Biochemist: The target is FliT, a flagellar protein from Clostridium, and the binder is a nanobody.

The target sequence, possibly a single domain, is MELKEYLYEYKGLTLDIMERANEDGNIEYLLIEREQILNKIKASNFEQSEFEMFCNELKLVELEKEVNLVIKKEIISSKNKMEKLKKVHSASMKYSAIGYVPSRFNKQM

The starting nanobody is QVQLVESGGALVQPGGSLRLSCAASGFGSNIAAMRWYRQAPGKEREWVAAIIIKVDITTYEDSVKGRFTISRDDARNTVYLQMNSLKPEDTAVYYCAARTRDPVLDEDYTGRYYHWGQGTQVTVSS

Backbone model:
């Protein structure tokens, strides 16, 4: 498998993350797919100079910086969505249960 | 014109098996990835499984790991989803999606274009 093919697919997944974060925020599966590509590259022992050459050609360093900001924003947004769900649930519990605080363990899957 | 056609959805009993097919036409060799999604009534569409064709990687959502297997037949340009040990919570419309690689060089060269099938109904009920 050519290094360039791995990095093309990595770039495509990275662009997908940026698009999905803006649309529905469902990016976890794309992160999993990216990680598996990186594992294949690591196992294949490509020359460092070849890796740097294709990374420069595809502008992956700049893109990675951009997507990391997007991923960080999506993580914060997911915490806010979970916070909203917890408030609605907590309000319901106050009407039916005394003094309940959030569980230490996430009960949702 | 490009087209994805899902088939194989049916009514099955819990514990049963089903194989879904997603036949792709008009794409040539430009498909970079094929993914299965599902949508149950009143729920958001969720990812189920993927195959990244160019690098031969398969991935699965946690709730289907060990029960579902994605595979492909290069000669028929078709992707399959083998679903075993089916549960009522697997009831949904199943969609395949293709991610293409744009041959025009720029940020979109990596196959950013998405194409969807119309879906096939899977019902798991006793």
């Amino acid at each position: 498998m050519e290094l360039k093919e791995y990095l093309y697919e990595y770039k495509g997944l990275t662009l997908d993350i940026m698009e999905r974060a803006n649309e529905d925020g469902n990016i976890e599966y794309l992160l999993i797919e990216r990680e598996q590509i990186l594992n294949k590259i690591k196992a294949s022992n490509f020359e460092q100079s070849e890796f740097e050459m294709f990374c420069n050609e595809l502008k992956l360093v700049e893109l990675e910086k951009e997507v990391n900001l997007v991923i960080k924003k999506e993580i914060i947004s997911s915490k806010n969505k979970m916070e909203k769900l917890k408030k609605v649930h907590s309000a319901s519990m106050k009407y039916s249960a005394i003094g309940y605080v959030p569980s230490r363990f996430n009960k949702q899957m | 014109q490009v087209q994805l056609v899902e088939s194989g959805g049916a009514l099955v009993q819990p514990g049963g098996s089903l194989r879904l097919s997603c036949a792709a036409s008009g794409f040539g060799s430009n498909i970079a990835a094929m993914r299965w999604y599902r949508q149950a009534p009143g729920k958001e569409r969720e990812w189920v499984a993927a195959i990244i064709i160019k690098v031969d990687i398969t991935t699965y959502e946690d709730s289907v790991k060990g029960r579902f297997t994605i595979s492909r037949d290069d000669a028929r340009n078709t992707v399959y989803l083998q679903m075993n040990s089916l549960k009522p919570e697997d009831t949904a419309v199943y969609y395949c999606a293709a991610r293409t690689r744009d041959p025009v060089l720029d940020e979109d060269y990596t196959g950013r274009y998405y194409h969807w099938g119309q879906g096939t109904q899977v019902t798991v009920s006793s």

Where do they meet?

Structural biologist: On an acidic, helical surface of FliT, where Glu5, Glu9, Asp16, Glu19 and Glu33 lie among Tyr6, Tyr8, Tyr29 and Ile37. All structures and outcomes here are computed predictions, not measurements. Numbering runs sequentially along each chain, without an antibody scheme. Each trial edits the baseline, meaning the best nanobody so far.

Biochemist: What does Val55 to Thr do in CDR2?

Structural biologist: Predicted affinity falls. Valine rests against the target's Tyr6 and Ile37, while the threonine variant cannot be placed reliably. The two side chains are similar in size, so the hydroxyl probably suits this hydrophobic patch poorly.

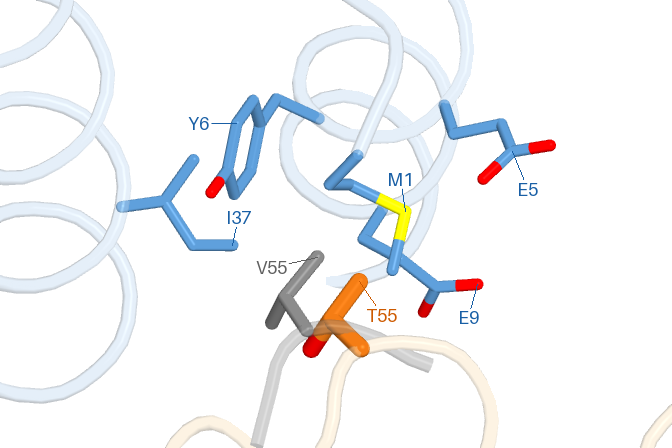
Val55 to Thr, with the old side chain gray, the new one orange and target residues, including Tyr6 and Ile37, blue. Throughout, dashed lines are the polar contacts of just the one model drawn; some don't hold up in repeat predictions, and the text doesn't count them.

Biochemist: And Ile52 to Lys, in the same loop?

Structural biologist: That is a predicted loss. Isoleucine touches the target's Glu9 and Glu33; lysine touches Leu13 and forms a salt bridge with Glu33. Both this position and binder Lys54 lose contact with Glu9. Despite new contacts elsewhere, partly burying a charge may cost more than the bridge returns.

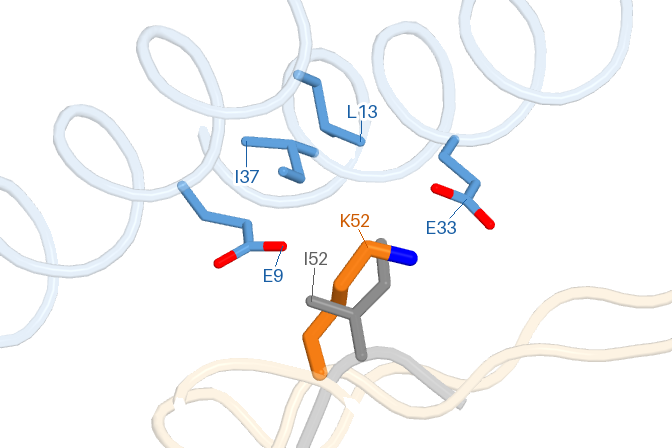
Ile52 to Lys, with target Glu9, Leu13 and Glu33.

Biochemist: What about Val55 to Phe?

Structural biologist: It is expected to be a weaker binder. No dependable binding arrangement emerges, so I can only infer that the ring is too bulky for valine's place beside target Tyr6 and Ile37.

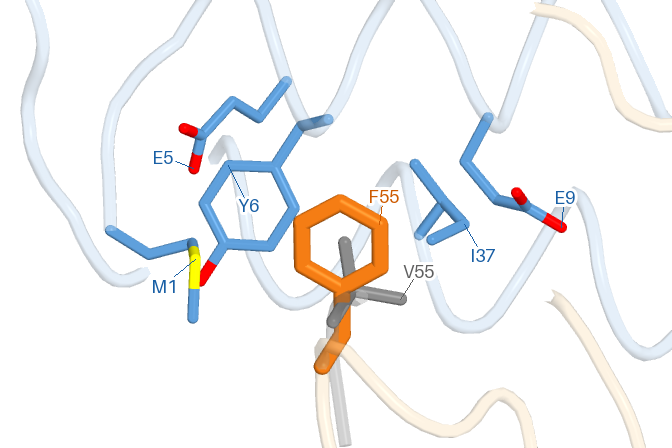
Val55 to Phe, with target Tyr6 and Ile37.

Biochemist: In CDR1, how does Arg35 to Trp fare?

Structural biologist: The edit is predicted to be deleterious. Arginine lies against target Tyr29 and pairs with Glu33. Tryptophan offers a broad surface but no positive charge, which may explain why the variant's placement is uncertain.

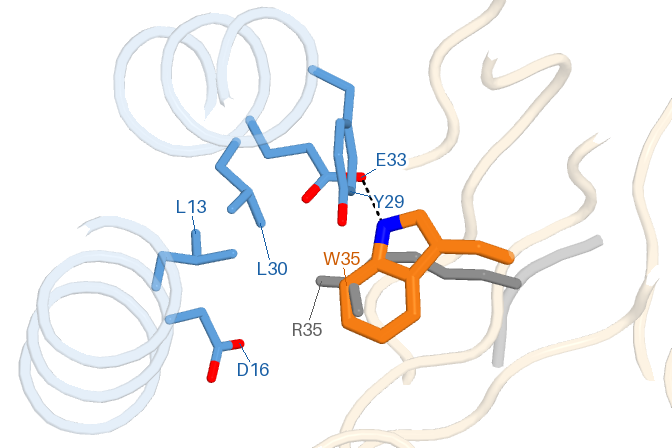
Arg35 to Trp, with target Tyr29 and Glu33.

Biochemist: And Arg112 to Ser, in CDR3?

Structural biologist: Predicted affinity drops. Arginine contacts target Leu15 and makes a salt bridge with Glu19, whereas serine makes a hydrogen bond to Asp16. That seems a poor exchange for arginine's reach and charge.

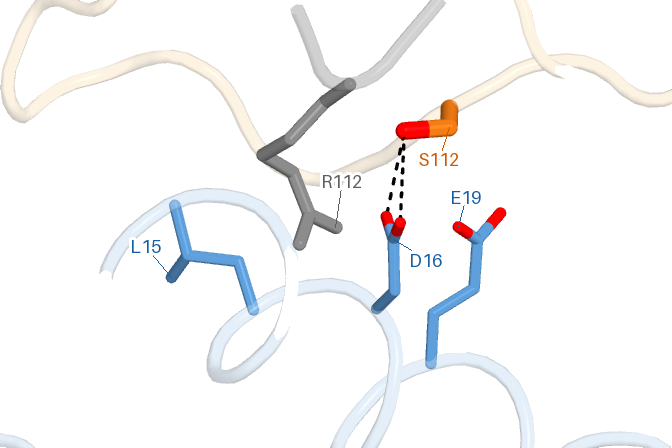
Arg112 to Ser, with target Leu15, Asp16 and Glu19.

Biochemist: What happens with Ile57 to Val, in CDR2?

Structural biologist: It gives a predicted gain and becomes the baseline. Valine keeps isoleucine's contacts with target Gln36, Ile37 and Lys40, and binder Val55 now reaches target Glu5. The smaller side chain may let the loop settle differently.

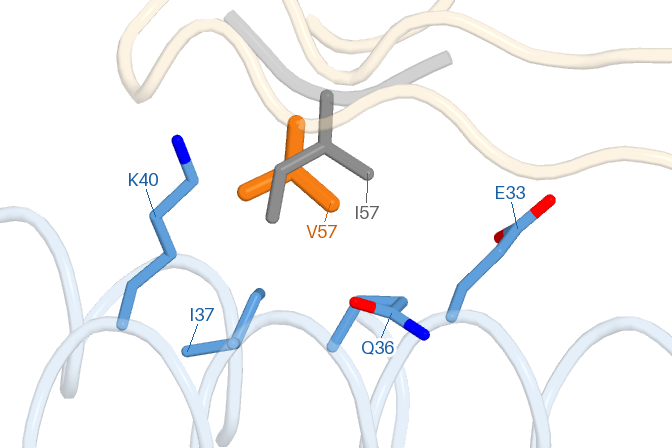
Ile57 to Val, with target Gln36, Ile37 and Lys40.

Biochemist: How about Ile52 to Tyr?

Structural biologist: Predicted affinity falls sharply. Isoleucine sits against target Glu9 in this baseline, and the tyrosine variant finds no convincing fit. Taken with lysine, this suggests little tolerance for longer, more polar side chains here.

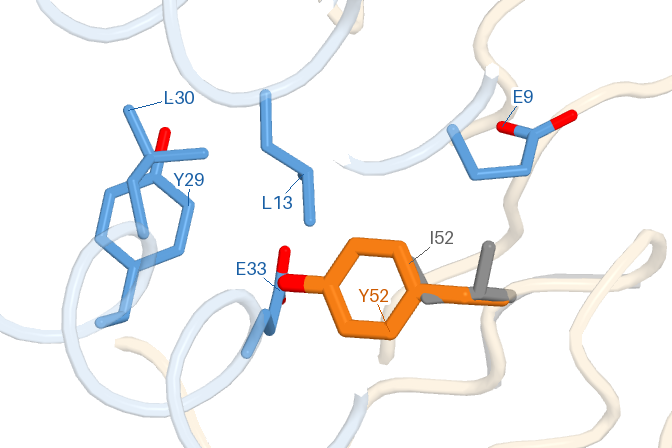
Ile52 to Tyr, with the variant laid onto the earlier design's pose near target Glu9, Leu13 and Glu33.

Biochemist: What does Arg112 to Gln do?

Structural biologist: It brings a predicted loss. Here arginine forms a salt bridge with target Asp16, while glutamine only grazes Gly12, Leu15 and Asp16. A fairly long polar side chain apparently cannot stand in for a charged one.

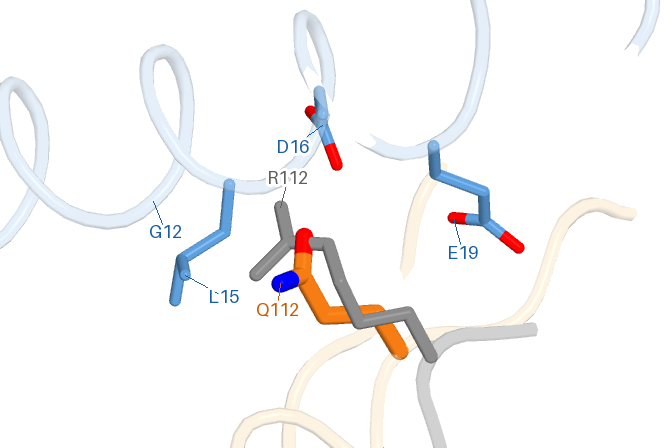
Arg112 to Gln, with target Gly12, Leu15 and Asp16.

Biochemist: And Ala33 to Leu, in the nanobody's CDR1?

Structural biologist: This is expected to be a stronger binder, so the edit joins Val57 in the baseline. Alanine has no consistent contact, whereas leucine brushes target Leu13, and binder Ile52 gains contact with target Ile37. Leucine's own contact is light, so it may help partly by supporting its neighbours.

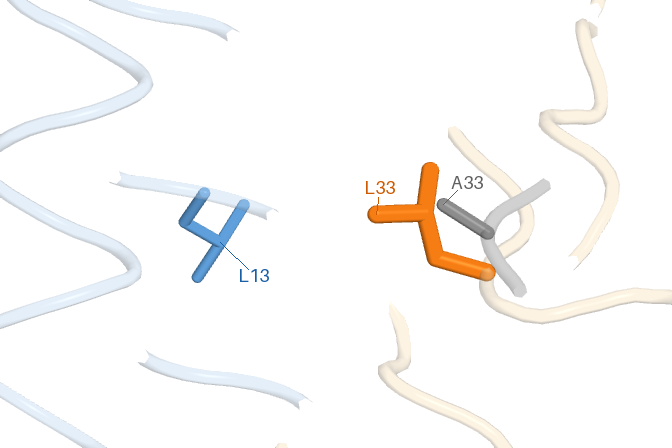
Ala33 to Leu, with target Leu13.

Biochemist: What about Val104 to Gly, in CDR3?

Structural biologist: Predicted affinity falls. Neither residue steadily touches the target, but binder Arg101 loses its salt bridge with target Glu9. The effect may be indirect, with glycine loosening the loop.

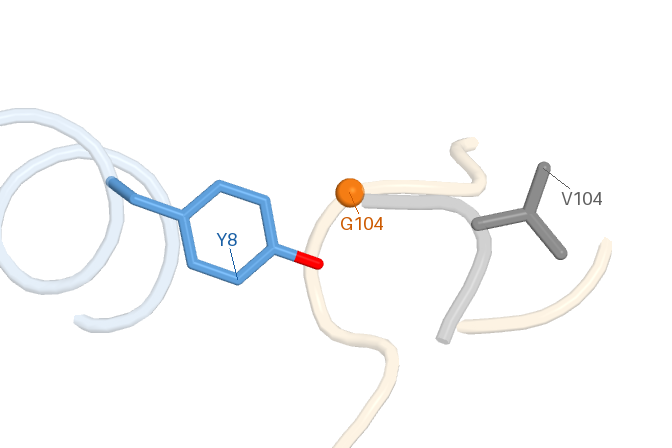
Val104 to Gly, with the old binder laid onto the new pose near target Tyr8.

Biochemist: How does Arg35 to Pro turn out?

Structural biologist: It is a large predicted loss, and the complex has no reliable arrangement. Proline cannot reproduce arginine's reach to target Tyr29 or its pairing with Glu33, and it may also distort the nanobody's backbone here.

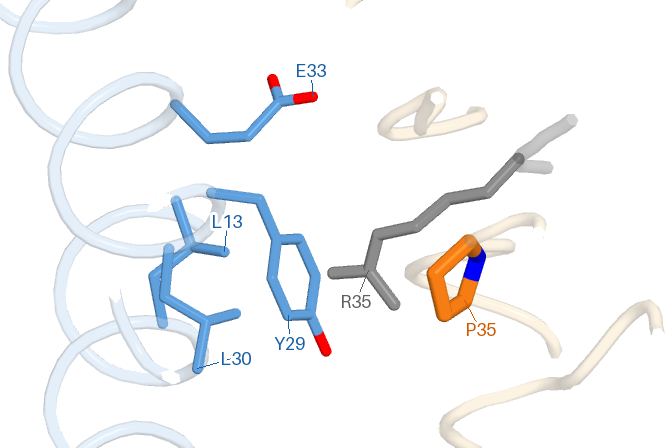
Arg35 to Pro, with target Tyr29 and Glu33.

Biochemist: What about the reversal, Val57 to Ile?

Structural biologist: It is predicted to be neutral, and Val57 stays. Valine now touches target Gln36 and Lys40; isoleucine adds Tyr6 and Ile37, while binder Glu107 gains a salt bridge with target Lys59. The contacts do not explain the tie, but valine's earlier advantage may depend on the surrounding sequence.

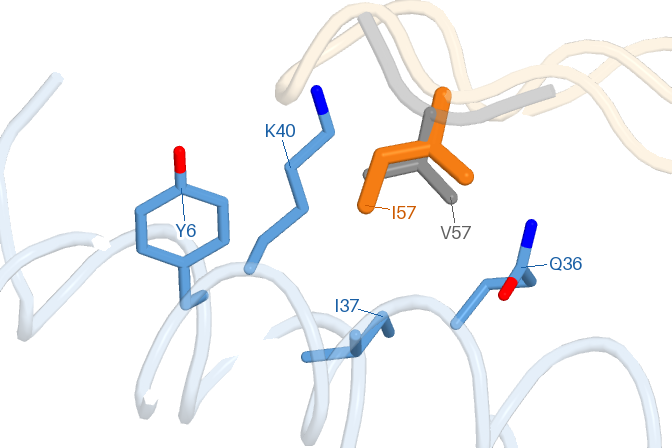
Val57 to Ile, with target Tyr6, Gln36, Ile37 and Lys40.

Biochemist: And Arg35 to Asn?

Structural biologist: Predicted affinity falls steeply, with no trustworthy placement. Asparagine is polar but short and neutral. Like tryptophan and proline, it lacks the combined length and charge that seem to suit target Tyr29 and Glu33.

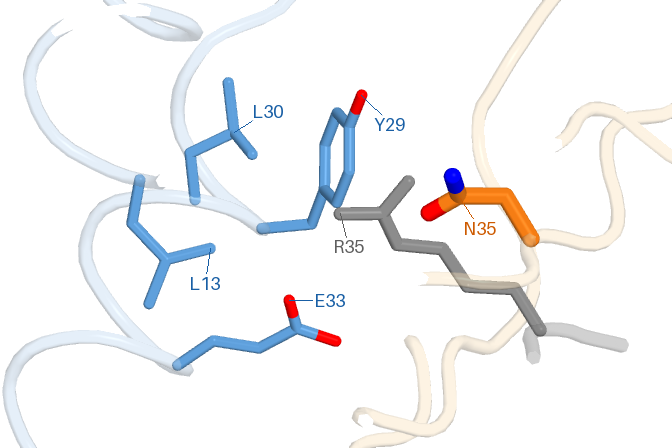
Arg35 to Asn, with target Tyr29 and Glu33.

Biochemist: What does Val55 to Pro do?

Structural biologist: Predicted affinity rises, and Pro55 is carried forward with Leu33 and Val57. Valine at this stage contacts target Met1, Glu5, Tyr6 and Glu9; proline keeps Tyr6 and shifts to Ile37 and Lys40. Among other rearrangements, binder Lys54 replaces Arg101 in pairing with target Glu5, and binder Ile52 regains target Glu33. Proline is compact and nonpolar, a combination threonine and phenylalanine lack, and it may also steady the turn.

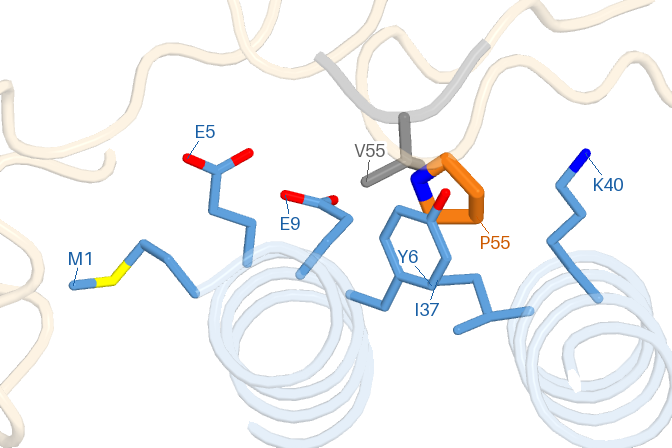
Val55 to Pro, with target Glu5, Tyr6, Ile37 and Lys40.

Biochemist: In CDR3, what about Arg101 to Leu?

Structural biologist: That edit is predicted to be deleterious. Arginine now only skims target Glu5 and Tyr8. Leucine settles against Tyr8, but binder Asp102 and Asp106 lose their hydrogen bonds to that residue, which may outweigh the added packing.

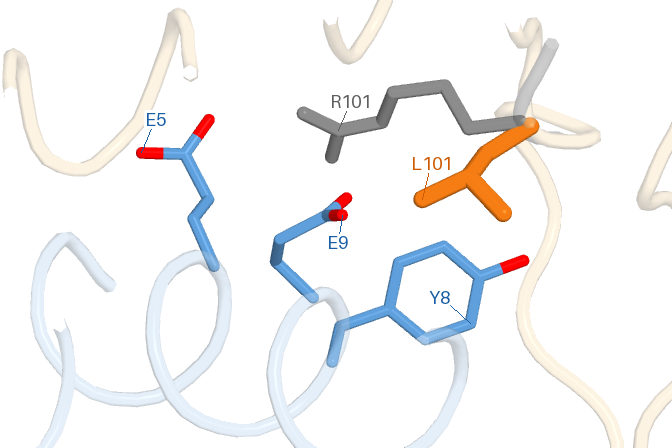
Arg101 to Leu, with target Glu5, Tyr8 and Glu9.

Biochemist: And Arg112 to Asp?

Structural biologist: It is expected to be a much weaker binder. Arginine lies along target Gly12 and Leu15 and bridges to both Asp16 and Glu19. Aspartate instead puts a negative charge near Glu19, probably repelling it, and other CDR3 contacts with target Lys4 and Tyr8 disappear.

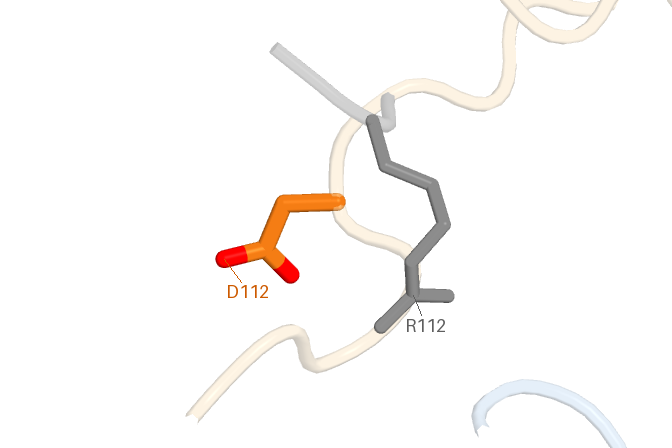
Arg112 to Asp, with the old binder laid onto the new pose and no target residue close enough to draw.

Biochemist: How does Thr59 to Asp fare in CDR2?

Structural biologist: The predicted loss is large. Threonine nestles against target Ile32, Glu33 and Gln36, while the variant cannot be positioned with confidence. Repulsion between aspartate and Glu33 is a plausible cause.

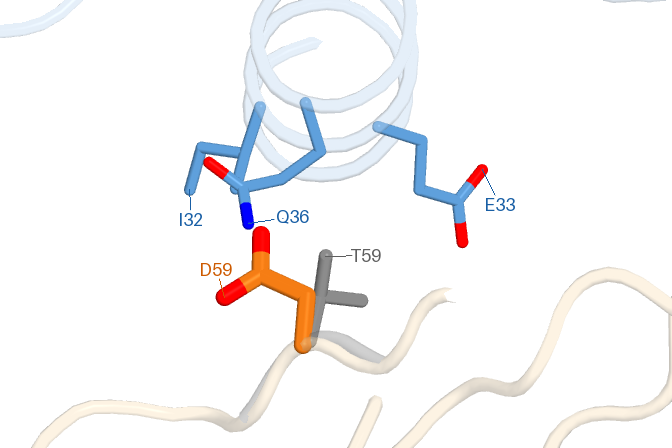
Thr59 to Asp, with the variant laid onto the earlier design's pose near target Ile32, Glu33 and Gln36.

Biochemist: What happens with Tyr109 to Asp, in CDR3?

Structural biologist: Predicted affinity declines. Tyrosine covers target Tyr8, Lys11, Gly12 and Leu15 and hydrogen-bonds to Glu9. Aspartate scarcely reaches Tyr8, and binder Asp102 and Asp106 again lose their hydrogen bonds. The ring's breadth probably helps seat the loop.

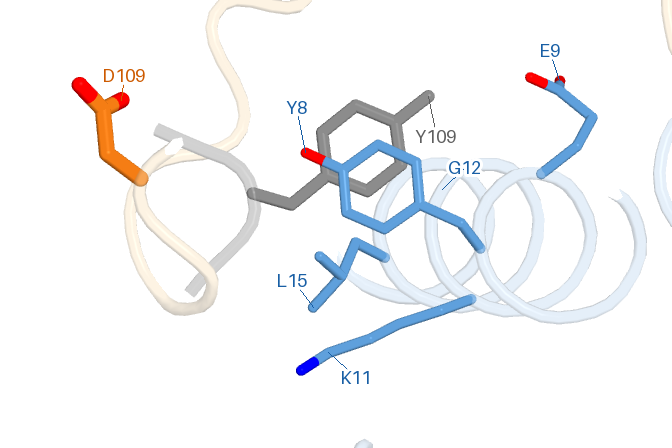
Tyr109 to Asp, with target Tyr8, Glu9, Lys11, Gly12 and Leu15.

Biochemist: And Tyr114 to Arg, in the same loop?

Structural biologist: It is predicted to be strongly deleterious. Tyrosine touches and hydrogen-bonds to target Asp16. Arginine makes salt bridges with Asp16 and Glu19, but it also approaches the target's Arg20, and other CDR3 contacts with target Lys4, Tyr8 and Gly12 are lost. Repulsion and a disturbed loop may outweigh the new bridges.

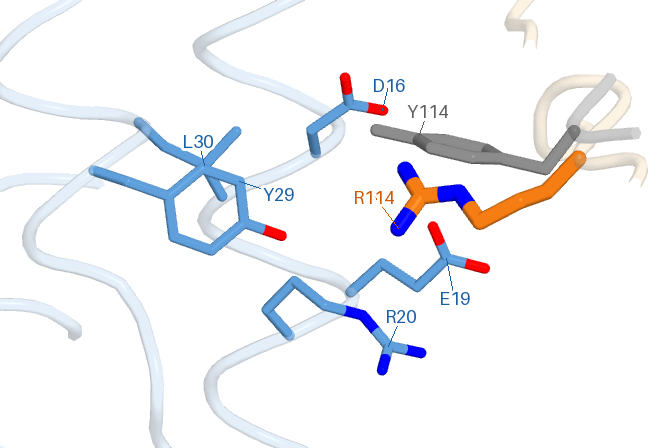
Tyr114 to Arg, with target Asp16, Glu19 and Arg20.

Biochemist: Which design comes out best overall?

Structural biologist: The one combining Ala33 to Leu, Val55 to Pro and Ile57 to Val. It is expected to be a much stronger binder than the starting nanobody, and its interface is modelled with confidence.

Its sequence is QVQLVESGGALVQPGGSLRLSCAASGFGSNIALMRWYRQAPGKEREWVAAIIIKPDVTTYEDSVKGRFTISRDDARNTVYLQMNSLKPEDTAVYYCAARTRDPVLDEDYTGRYYHWGQGTQVTVSS

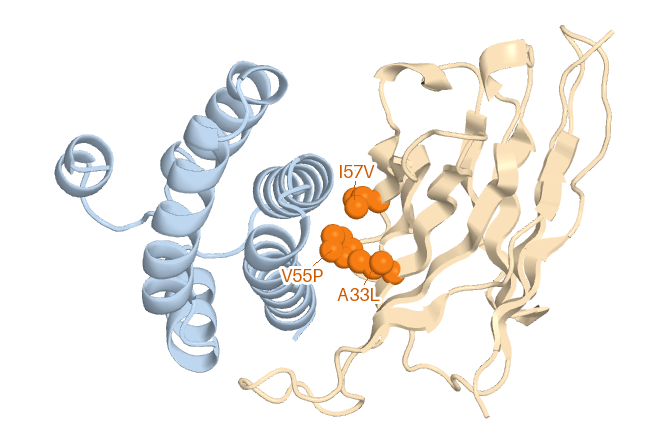
The whole final complex, with the target pale blue, the binder pale orange and side chains that differ from the start as orange spheres.

Biochemist: So what does this target want from a binder?

Structural biologist: The predictions favor long, positive side chains at particular places: binder Arg35 against target Tyr29 and Glu33, and binder Arg112 against target Asp16 and Glu19. They also favor the CDR3 tyrosines, with Tyr109 spread along the helix and Tyr114 at target Asp16. Binder Arg99 pairs with target Glu9 and Asp16, and framework Trp47 meets target Tyr29, though no trial tests either.

In CDR2, the preference is for modest, uncharged side chains: Ile52, Pro55, Val57 and Thr59, with isoleucine about as good at 57 once binder Leu33 is present. That leucine, along with Arg101 and Val104, seems useful despite little or no direct contact.

The predictions argue against aromatic bulk at binder positions 52 and 55, lysine at 52, threonine at 55, glycine at 104, and aspartate at 59, 109 or 112. Even on this acidic surface, they favor a positive charge only where it fits the packing and stays clear of the target's own basic residues, such as Arg20.